The target is a polymerase beta nucleotidyltransferase domain-containing protein from unclassified Candidatus Margulisiibacteriota.

Target sequence: MTRQQYLEIIKNKIKKYNVLSVYIFGSYAKGTDQENSDIDLLMILDDDQQTEQVVNALSIELFPREYPIDILAYTRNQIKSKLKWNTFFQSIKKEGILIYGQDVIRVD

Starting nanobody binder, numbered sequentially along its chain: QVQLQESGGGLVQAGGSLRLSCAVSGIISSIRAMYWYRQAPGKQRELVAIIIRGIGTFYADSAKGRFTISRDNTKNTVYLQMDNLKPEDTAVYYCNARGRYESYWGQGTQVTVSS

The predicted pose of the binder on its target:
Amino acid sequence: MTRQQYLEIIKNKIKKYNVLSVYIFGSYAKGTDQENSDIDLLMILDDDQQTEQVVNALSIELFPREYPIDILAYTRNQIKSKLKWNTFFQSIKKEGILIYGQDVIRVD
Amino acid sequence: QVQLQESGGGLVQAGGSLRLSCAVSGIISSIRAMYWYRQAPGKQRELVAIIIRGIGTFYADSAKGRFTISRDNTKNTVYLQMDNLKPEDTAVYYCNARGRYESYWGQGTQVTVSS
Repeated sequence: MTRQQYLEIIKNKIKKYNVLSVYIFGSYAKGTDQENSDIDLLMILDDDQQTEQVVNALSIELFPREYPIDILAYTRNQIKSKLKWNTFFQSIKKEGILIYGQDVIRVD
Repeated sequence: QVQLQESGGGLVQAGGSLRLSCAVSGIISSIRAMYWYRQAPGKQRELVAIIIRGIGTFYADSAKGRFTISRDNTKNTVYLQMDNLKPEDTAVYYCNARGRYESYWGQGTQVTVSS
């Protein structure tokens, strides 16, 4: 199974959780990825969602994992707040690659 | 600086096909992702397809199975093959190049699908 095929499986599984968008970040987004690099995903959820419950449910559905994946999840309001001050999330806004949904972090 | 030029739009009947091209010029070594977006009048711009260096291609649900994004590295051109077109596909189509620090947009090409 390729990384592309695995990410498509993940995209299909997230449809039931009302996910607004998914971005690739980290080494794959920066082009510094190595053979054993984790795939870093940021999920942005609507503000009425319980992000930890969604990540936990998705993690169970993805077990056992074909590739090392880190999944972060935040609501739209949480991301808006973090983008003001947090250099980590500012780098995701700059370098993140949207693979699903609307580009909610770059809408202006 | 990177410059993007879309072409291949036009008028087509429902069920027909078009191939959009996005010619990329300038310094392109830092470009990680190429996108096709579309925007119908009065609607928000929506993602259609993505090609990501080293990973592959992704599609919006509305495009999956009908549209194919591809890249010709010898011509520095990204394509969107659109098959089985529907009136709902009528929009201005934009290509977008995203690098590490900046993104670049083309001027758009109109696609009109008549019933």

All structures and binding outcomes here are computed predictions, not laboratory measurements.

## Design 1

The binder's Tyr35, in CDR1, rests on target Leu98 and hydrogen-bonds to its backbone, while Ile50, in CDR2, meets target Ile99. Is the Tyr35→Thr + Ile50→Arg variant predicted to bind more strongly than the starting template?

No, more weakly, so the template stays. The variant cannot be placed reliably on the target. Shortening residue 35 or bringing a charge to a hydrophobic patch could each be responsible.

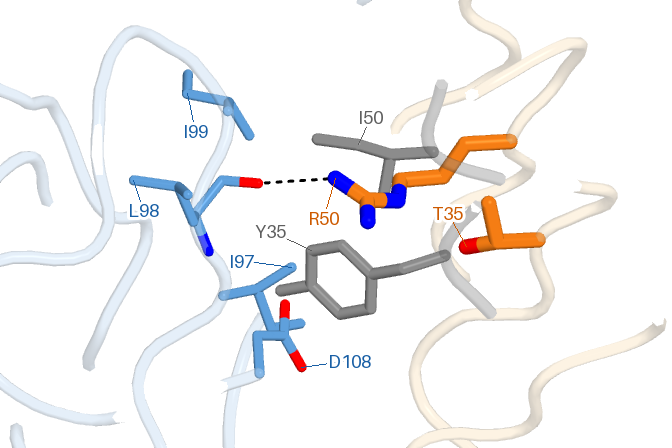
Tyr35→Thr + Ile50→Arg, with old side chains gray, new ones orange, and target Ile97, Leu98, Ile99 and Asp108 blue. The close-ups each come from a single predicted structure, whose polar contacts are dashed; the text follows the consensus of the predictions, so the two can differ.

## Design 2

Does Ile50→Leu, at the binder's contact with target Ile99, reduce predicted binding?

No, it increases it, and this design becomes the template. Leu50 still meets Ile99, although binder Phe58 loses touch with target Lys11. Leucine is similarly hydrophobic but branches farther from the backbone, which may fit this spot better.

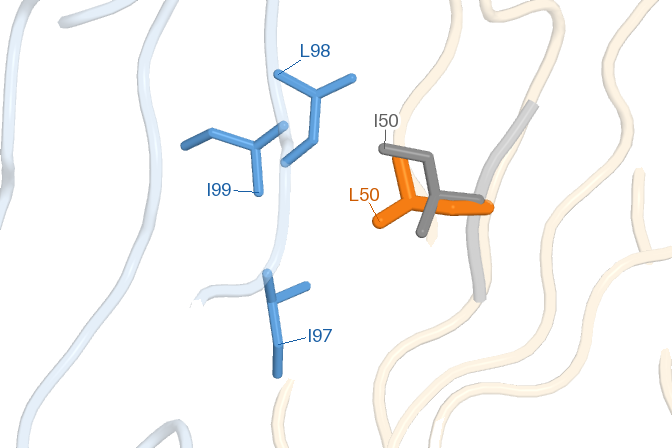
Ile50→Leu beside target Ile97, Leu98 and Ile99.

## Design 3

Is the interaction likely to be reinforced by Tyr35→Phe, at the binder ring that lies against target Leu98 and bonds to its backbone?

No, it is likely to be severely undermined, and no dependable bound arrangement emerges. Phenylalanine lacks only the hydroxyl, which suggests that the hydrogen bond is an important anchor.

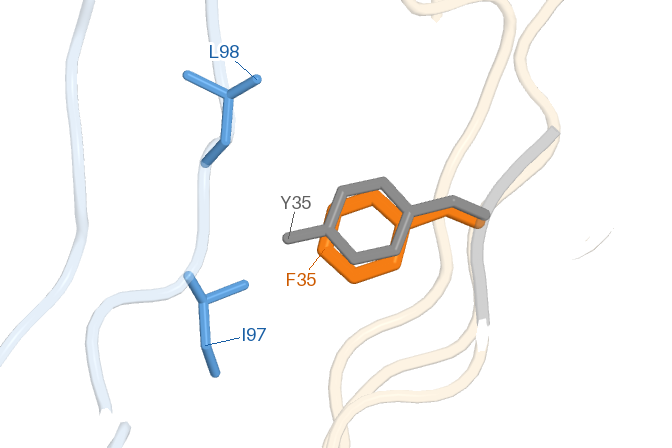
Tyr35→Phe next to target Ile97 and Leu98.

## Design 4

Thr57 in CDR2 hydrogen-bonds to target Gln4 through both backbone and side chain. Arg98 in CDR3 bonds to the backbone of target Lys94 and presses against target Arg106. Is Thr57→Pro + Arg98→Lys expected to hold onto the target as well as before?

Yes, and far better, making this the new template. Pro57 keeps the backbone bond to Gln4, and Lys98 keeps the bond to Lys94, staying near Arg106 without pressing on it. Binder Arg32 gains a salt bridge to target Asp33, while binder Ile55 and Tyr101 reach target Arg3 and Glu95, respectively. Proline may stiffen the backbone and lysine may ease crowding between positive charges, but their contributions cannot be separated.

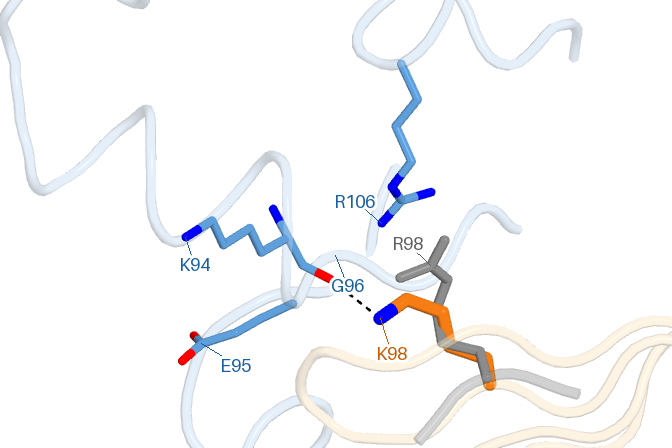
Arg98→Lys with target Lys94, Glu95, Gly96 and Arg106.

## Design 5

Glu102 in CDR3 makes no lasting contact with the target. Is the Glu102→Asp variant predicted to be a stronger binder?

No, it is about equivalent, and the change is not kept. Aspartate also stays clear of the target, which probably explains the indifference, though binder Leu47 loses contact with target Ile99.

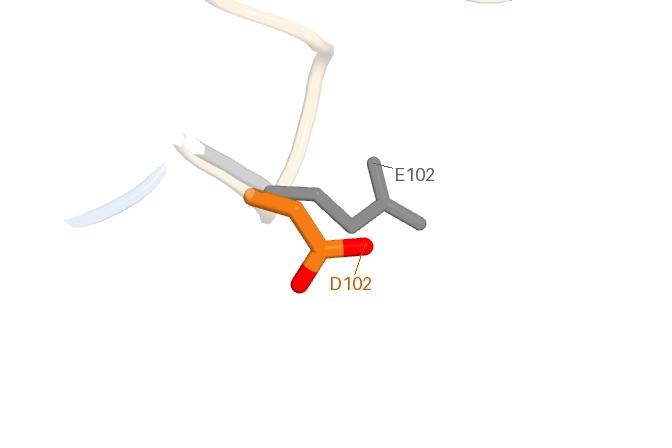
Glu102→Asp, with no target residue near enough to draw.

## Design 6

Gly56 in CDR2 grazes target Gln4. Arg100 in CDR3 forms a salt bridge with target Glu95 and lies against the like-charged target Lys30. Does Gly56→Arg + Arg100→Asn reduce modelled binding?

Yes, it reduces it sharply, leaving the binder's placement uncertain. Asparagine cannot supply the salt bridge, and arginine may not fit where glycine sits; either could account for the loss.

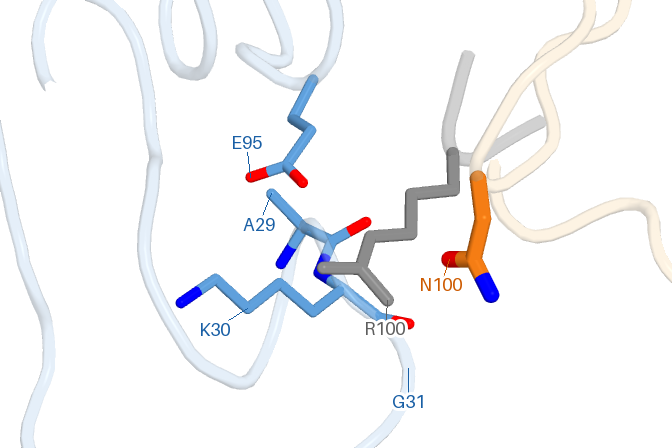
Arg100→Asn, overlaid on the template's pose, with target Ala29, Lys30, Gly31 and Glu95.

## Design 7

Binder Lys98 bonds to the backbone of target Lys94, close to target Arg106. Is Lys98→Tyr likely to reinforce the interaction?

No, it is predicted to undermine it badly, and no trustworthy complex results. Tyrosine removes the like-charge pairing, but its rigid ring may be unable to reproduce the bond that both lysine and arginine make.

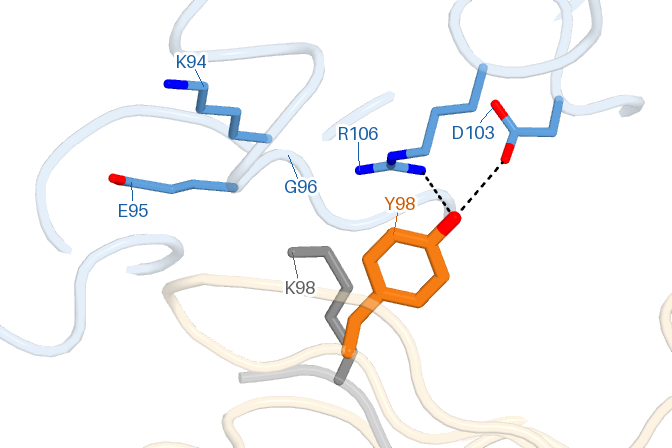
Lys98→Tyr among target Lys94, Glu95, Gly96, Asp103 and Arg106.

## Design 8

Tyr101 in CDR3 leans on target Lys94 and Glu95. Is the Tyr101→Arg variant expected to hold on as well as the template?

Yes, about as well, and the template is unchanged. Arginine keeps these contacts and adds a salt bridge with Glu95. Competition from water may leave that charge pair with little net value.

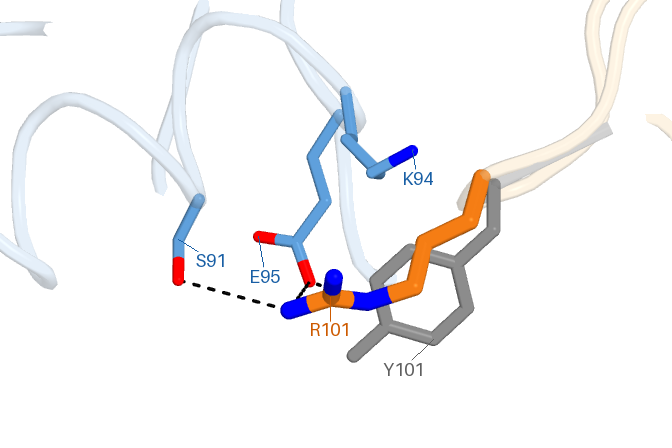
Tyr101→Arg near target Ser91, Lys94 and Glu95.

## Design 9

Phe58 in CDR2 lies along a target helix, touching Gln4, Leu7 and Glu8. Is Phe58→Leu predicted to give a stronger binder?

Yes, stronger, and it becomes the template. Leu58 keeps target Leu7 and Glu8 and trades Gln4 for Ile99. The backbone of binder Tyr59 now bonds to Glu8, while binder Leu47 and Asp61 settle against target Leu98 and Lys15, respectively. The smaller side chain may let this whole face sit closer.

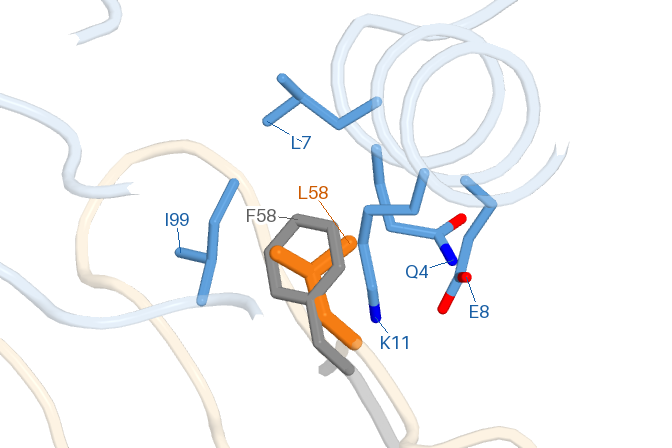
Phe58→Leu with target Gln4, Leu7, Glu8, Lys11 and Ile99.

## Design 10

Does Arg53→Ser, at a CDR2 position that only brushes target Tyr28, reduce predicted binding?

No, binding holds, though the change is not adopted. Serine is just as marginal a neighbor of Tyr28, suggesting that the long, charged side chain contributes little. Binder Asp61 no longer rests against target Lys15.

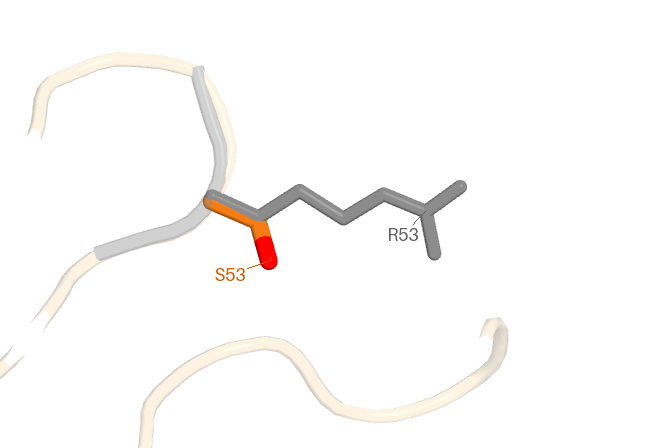
Arg53→Ser, with no target residue within drawing range.

## Design 11

Arg32 in CDR1 sits against Gly31 in a target loop. Is the interaction likely to be reinforced by Arg32→Asp?

No, it is likely undermined. Aspartate merely skims target Tyr28 through Gly31 and Ile97. Binder Arg53 gains a bond to the Gly31 backbone and binder Lys98 reaches target Glu95, without making up the loss. The shorter reach, or a negative charge near target Asp33, may be to blame.

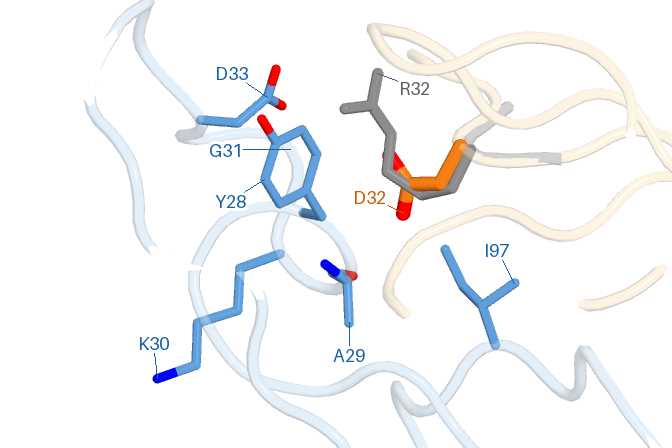
Arg32→Asp facing target Tyr28, Ala29, Lys30, Gly31, Asp33 and Ile97.

## Design 12

Binder Tyr35 bonds to the backbone of target Leu98, and Gly54 in CDR2 lightly touches target Tyr28 and Asp33. Is Tyr35→Ser + Gly54→Asp expected to hold on as well as before?

No, it holds on much less well in the model. Neither new residue keeps a stable contact. Binder Tyr37 and Arg45 pick up target Asp103 while binder Ile55 and Tyr59 lose contacts on the target helix, hinting at a shifted binder. Losing the tyrosine's bond is a plausible cause, but Asp54 may contribute.

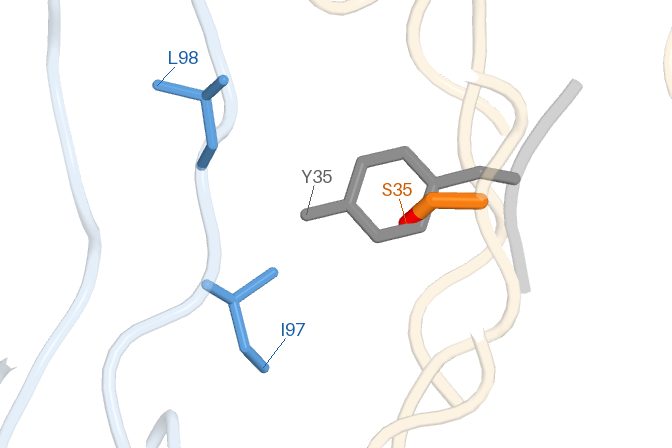
Tyr35→Ser beside target Ile97 and Leu98.

## Design 13

Ala33 in CDR1 nestles against target Ile97. Is the Ala33→Phe variant predicted to be a stronger binder?

No, far weaker. The ring touches target Ala29 as well as Ile97, but binder Arg32 shifts away from target Gly31, and binder Leu47 and Leu50 lose target Leu98 and Ile99, respectively. The extra bulk probably wedges the hydrophobic surfaces apart.

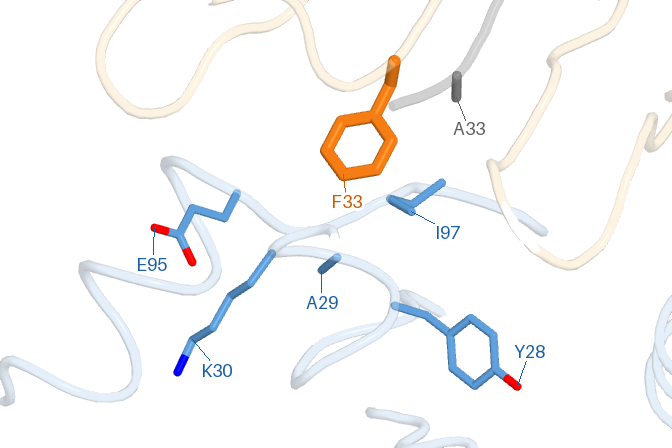
Ala33→Phe among target Tyr28, Ala29, Lys30, Glu95 and Ile97.

## Design 14

Does Tyr101→Leu, where the binder touches target Lys94 and Glu95, reduce computed binding?

No, binding holds, and the template keeps its tyrosine. Leucine retains only Lys94, so this position's contact with Glu95 appears dispensable.

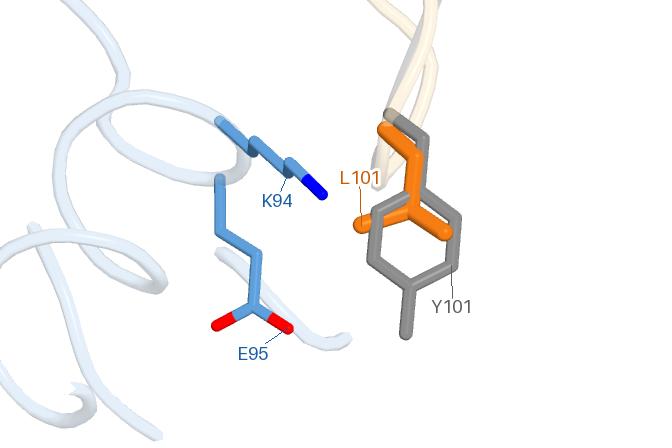
Tyr101→Leu next to target Lys94 and Glu95.

## Design 15

Is Tyr101→Trp, which sets a larger binder ring at the same contact with target Lys94 and Glu95, likely to reinforce the interaction?

No, it is likely left as is, and the change is set aside. Tryptophan rests on Lys94 alone, while binder Arg100 exchanges its packing against Glu95 for a backbone-to-backbone bond. Extra aromatic surface seems to offer little here.

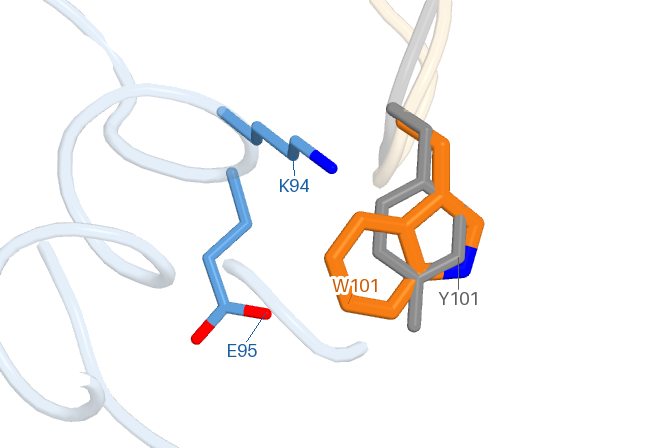
Tyr101→Trp with target Lys94 and Glu95.

## Design 16

In CDR2, Ile52 contacts target Ile97, and Gly54 grazes target Tyr28 and Asp33. Is Ile52→Leu + Gly54→Lys expected to hold on as well as the template?

Yes, just about as well, and neither change is carried forward. Leu52 moves to target Ile24, Tyr28 and Ile99. Lys54 forms a salt bridge with Asp33 and bonds through its backbone to target Arg3. Binder Arg32 gains hydrogen bonds along target Tyr28 to Lys30 but leaves Gly31, and binder Ala33 loses Ile97. The gains and losses may cancel.

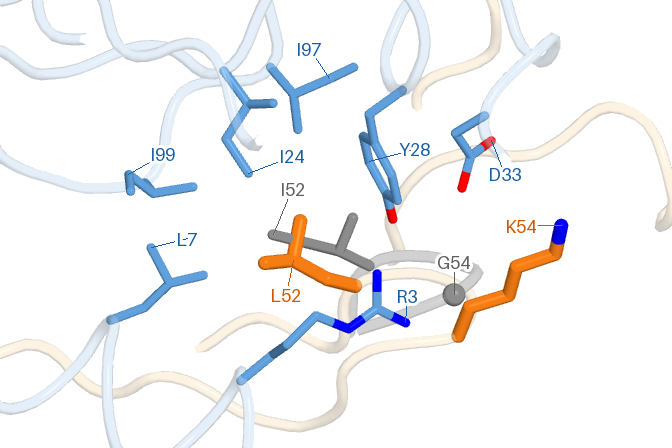
Ile52→Leu + Gly54→Lys amid target Arg3, Leu7, Ile24, Tyr28, Asp33, Ile97 and Ile99.

## Design 17

Ile55 in CDR2 fits among target Arg3, Gln4, Leu7 and Tyr28. Is the Ile55→Phe variant predicted to be a stronger binder?

No, weaker. The ring gains target Ile24 but gives up Gln4. Binder Tyr59 loses its bond to target Glu8, and binder Asp61 eases off target Lys15. The larger side chain may disturb how the binder lies along the helix.

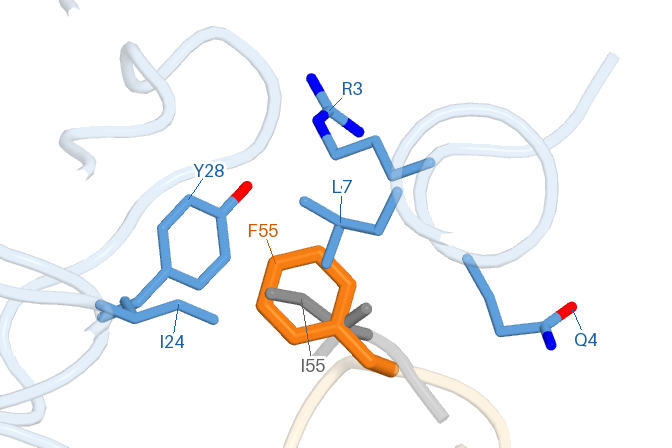
Ile55→Phe among target Arg3, Gln4, Leu7, Ile24 and Tyr28.

## Design 18

Binder Tyr101 still leans on target Lys94 and Glu95. With Leu58 now in the template, does Tyr101→Arg reduce predicted binding?

No, binding holds, and the template stands. Arginine again keeps these contacts and adds a salt bridge to Glu95, supporting the view that this position is tolerant.

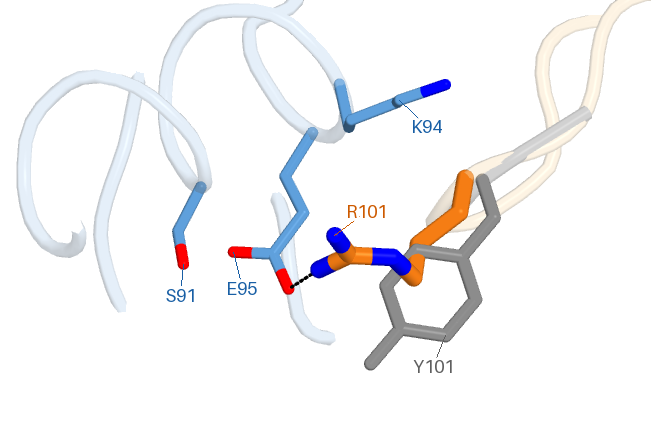
Tyr101→Arg beside target Ser91, Lys94 and Glu95.

## Which design comes out best?

The best combines Ile50→Leu + Thr57→Pro + Phe58→Leu + Arg98→Lys. It is predicted to bind far better than the starting nanobody, with a confidently modelled interface.

Final sequence: QVQLQESGGGLVQAGGSLRLSCAVSGIISSIRAMYWYRQAPGKQRELVALIIRGIGPLYADSAKGRFTISRDNTKNTVYLQMDNLKPEDTAVYYCNAKGRYESYWGQGTQVTVSS

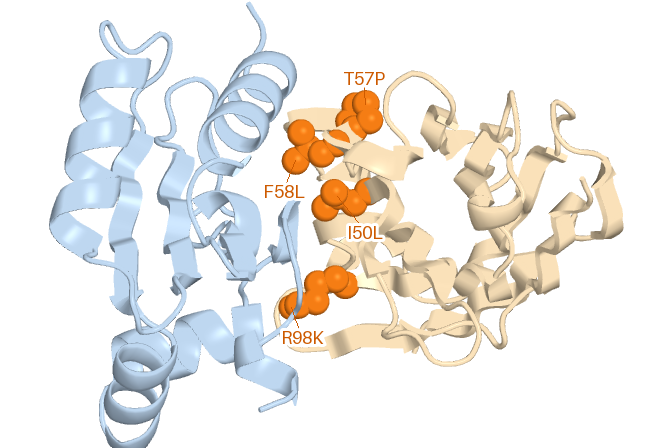
The final complex, with the target pale blue, the binder pale orange and side chains that differ from the start as orange spheres.

## What does this target want from a binder?

The predictions favor a close hydrophobic fit over the target's Ile97, Leu98 and Ile99 strand. On the binder, that means tyrosine at 35 to bond to the strand's backbone, a small residue at 33, and aliphatic side chains at 47, 50 and 52. Along the target helix bearing Gln4, Leu7 and Glu8, they prefer binder Ile55 and Leu58 to phenylalanine. Binder Pro57 and Lys98 are favored as a pair.

Around this core, the best model sets binder Arg32 against target Gly31, and pairs binder Asp61, Lys64 and Arg100 with target Lys15, Glu8 and Glu95, though no design tests those salt bridges alone. Binder positions 53, 101 and 102 tolerate the changes tried without benefiting.

The predictions argue against replacing binder Tyr35, placing aromatic bulk at 33, 55 or 98, or making 32 acidic. They reward a snug fit more than added salt bridges.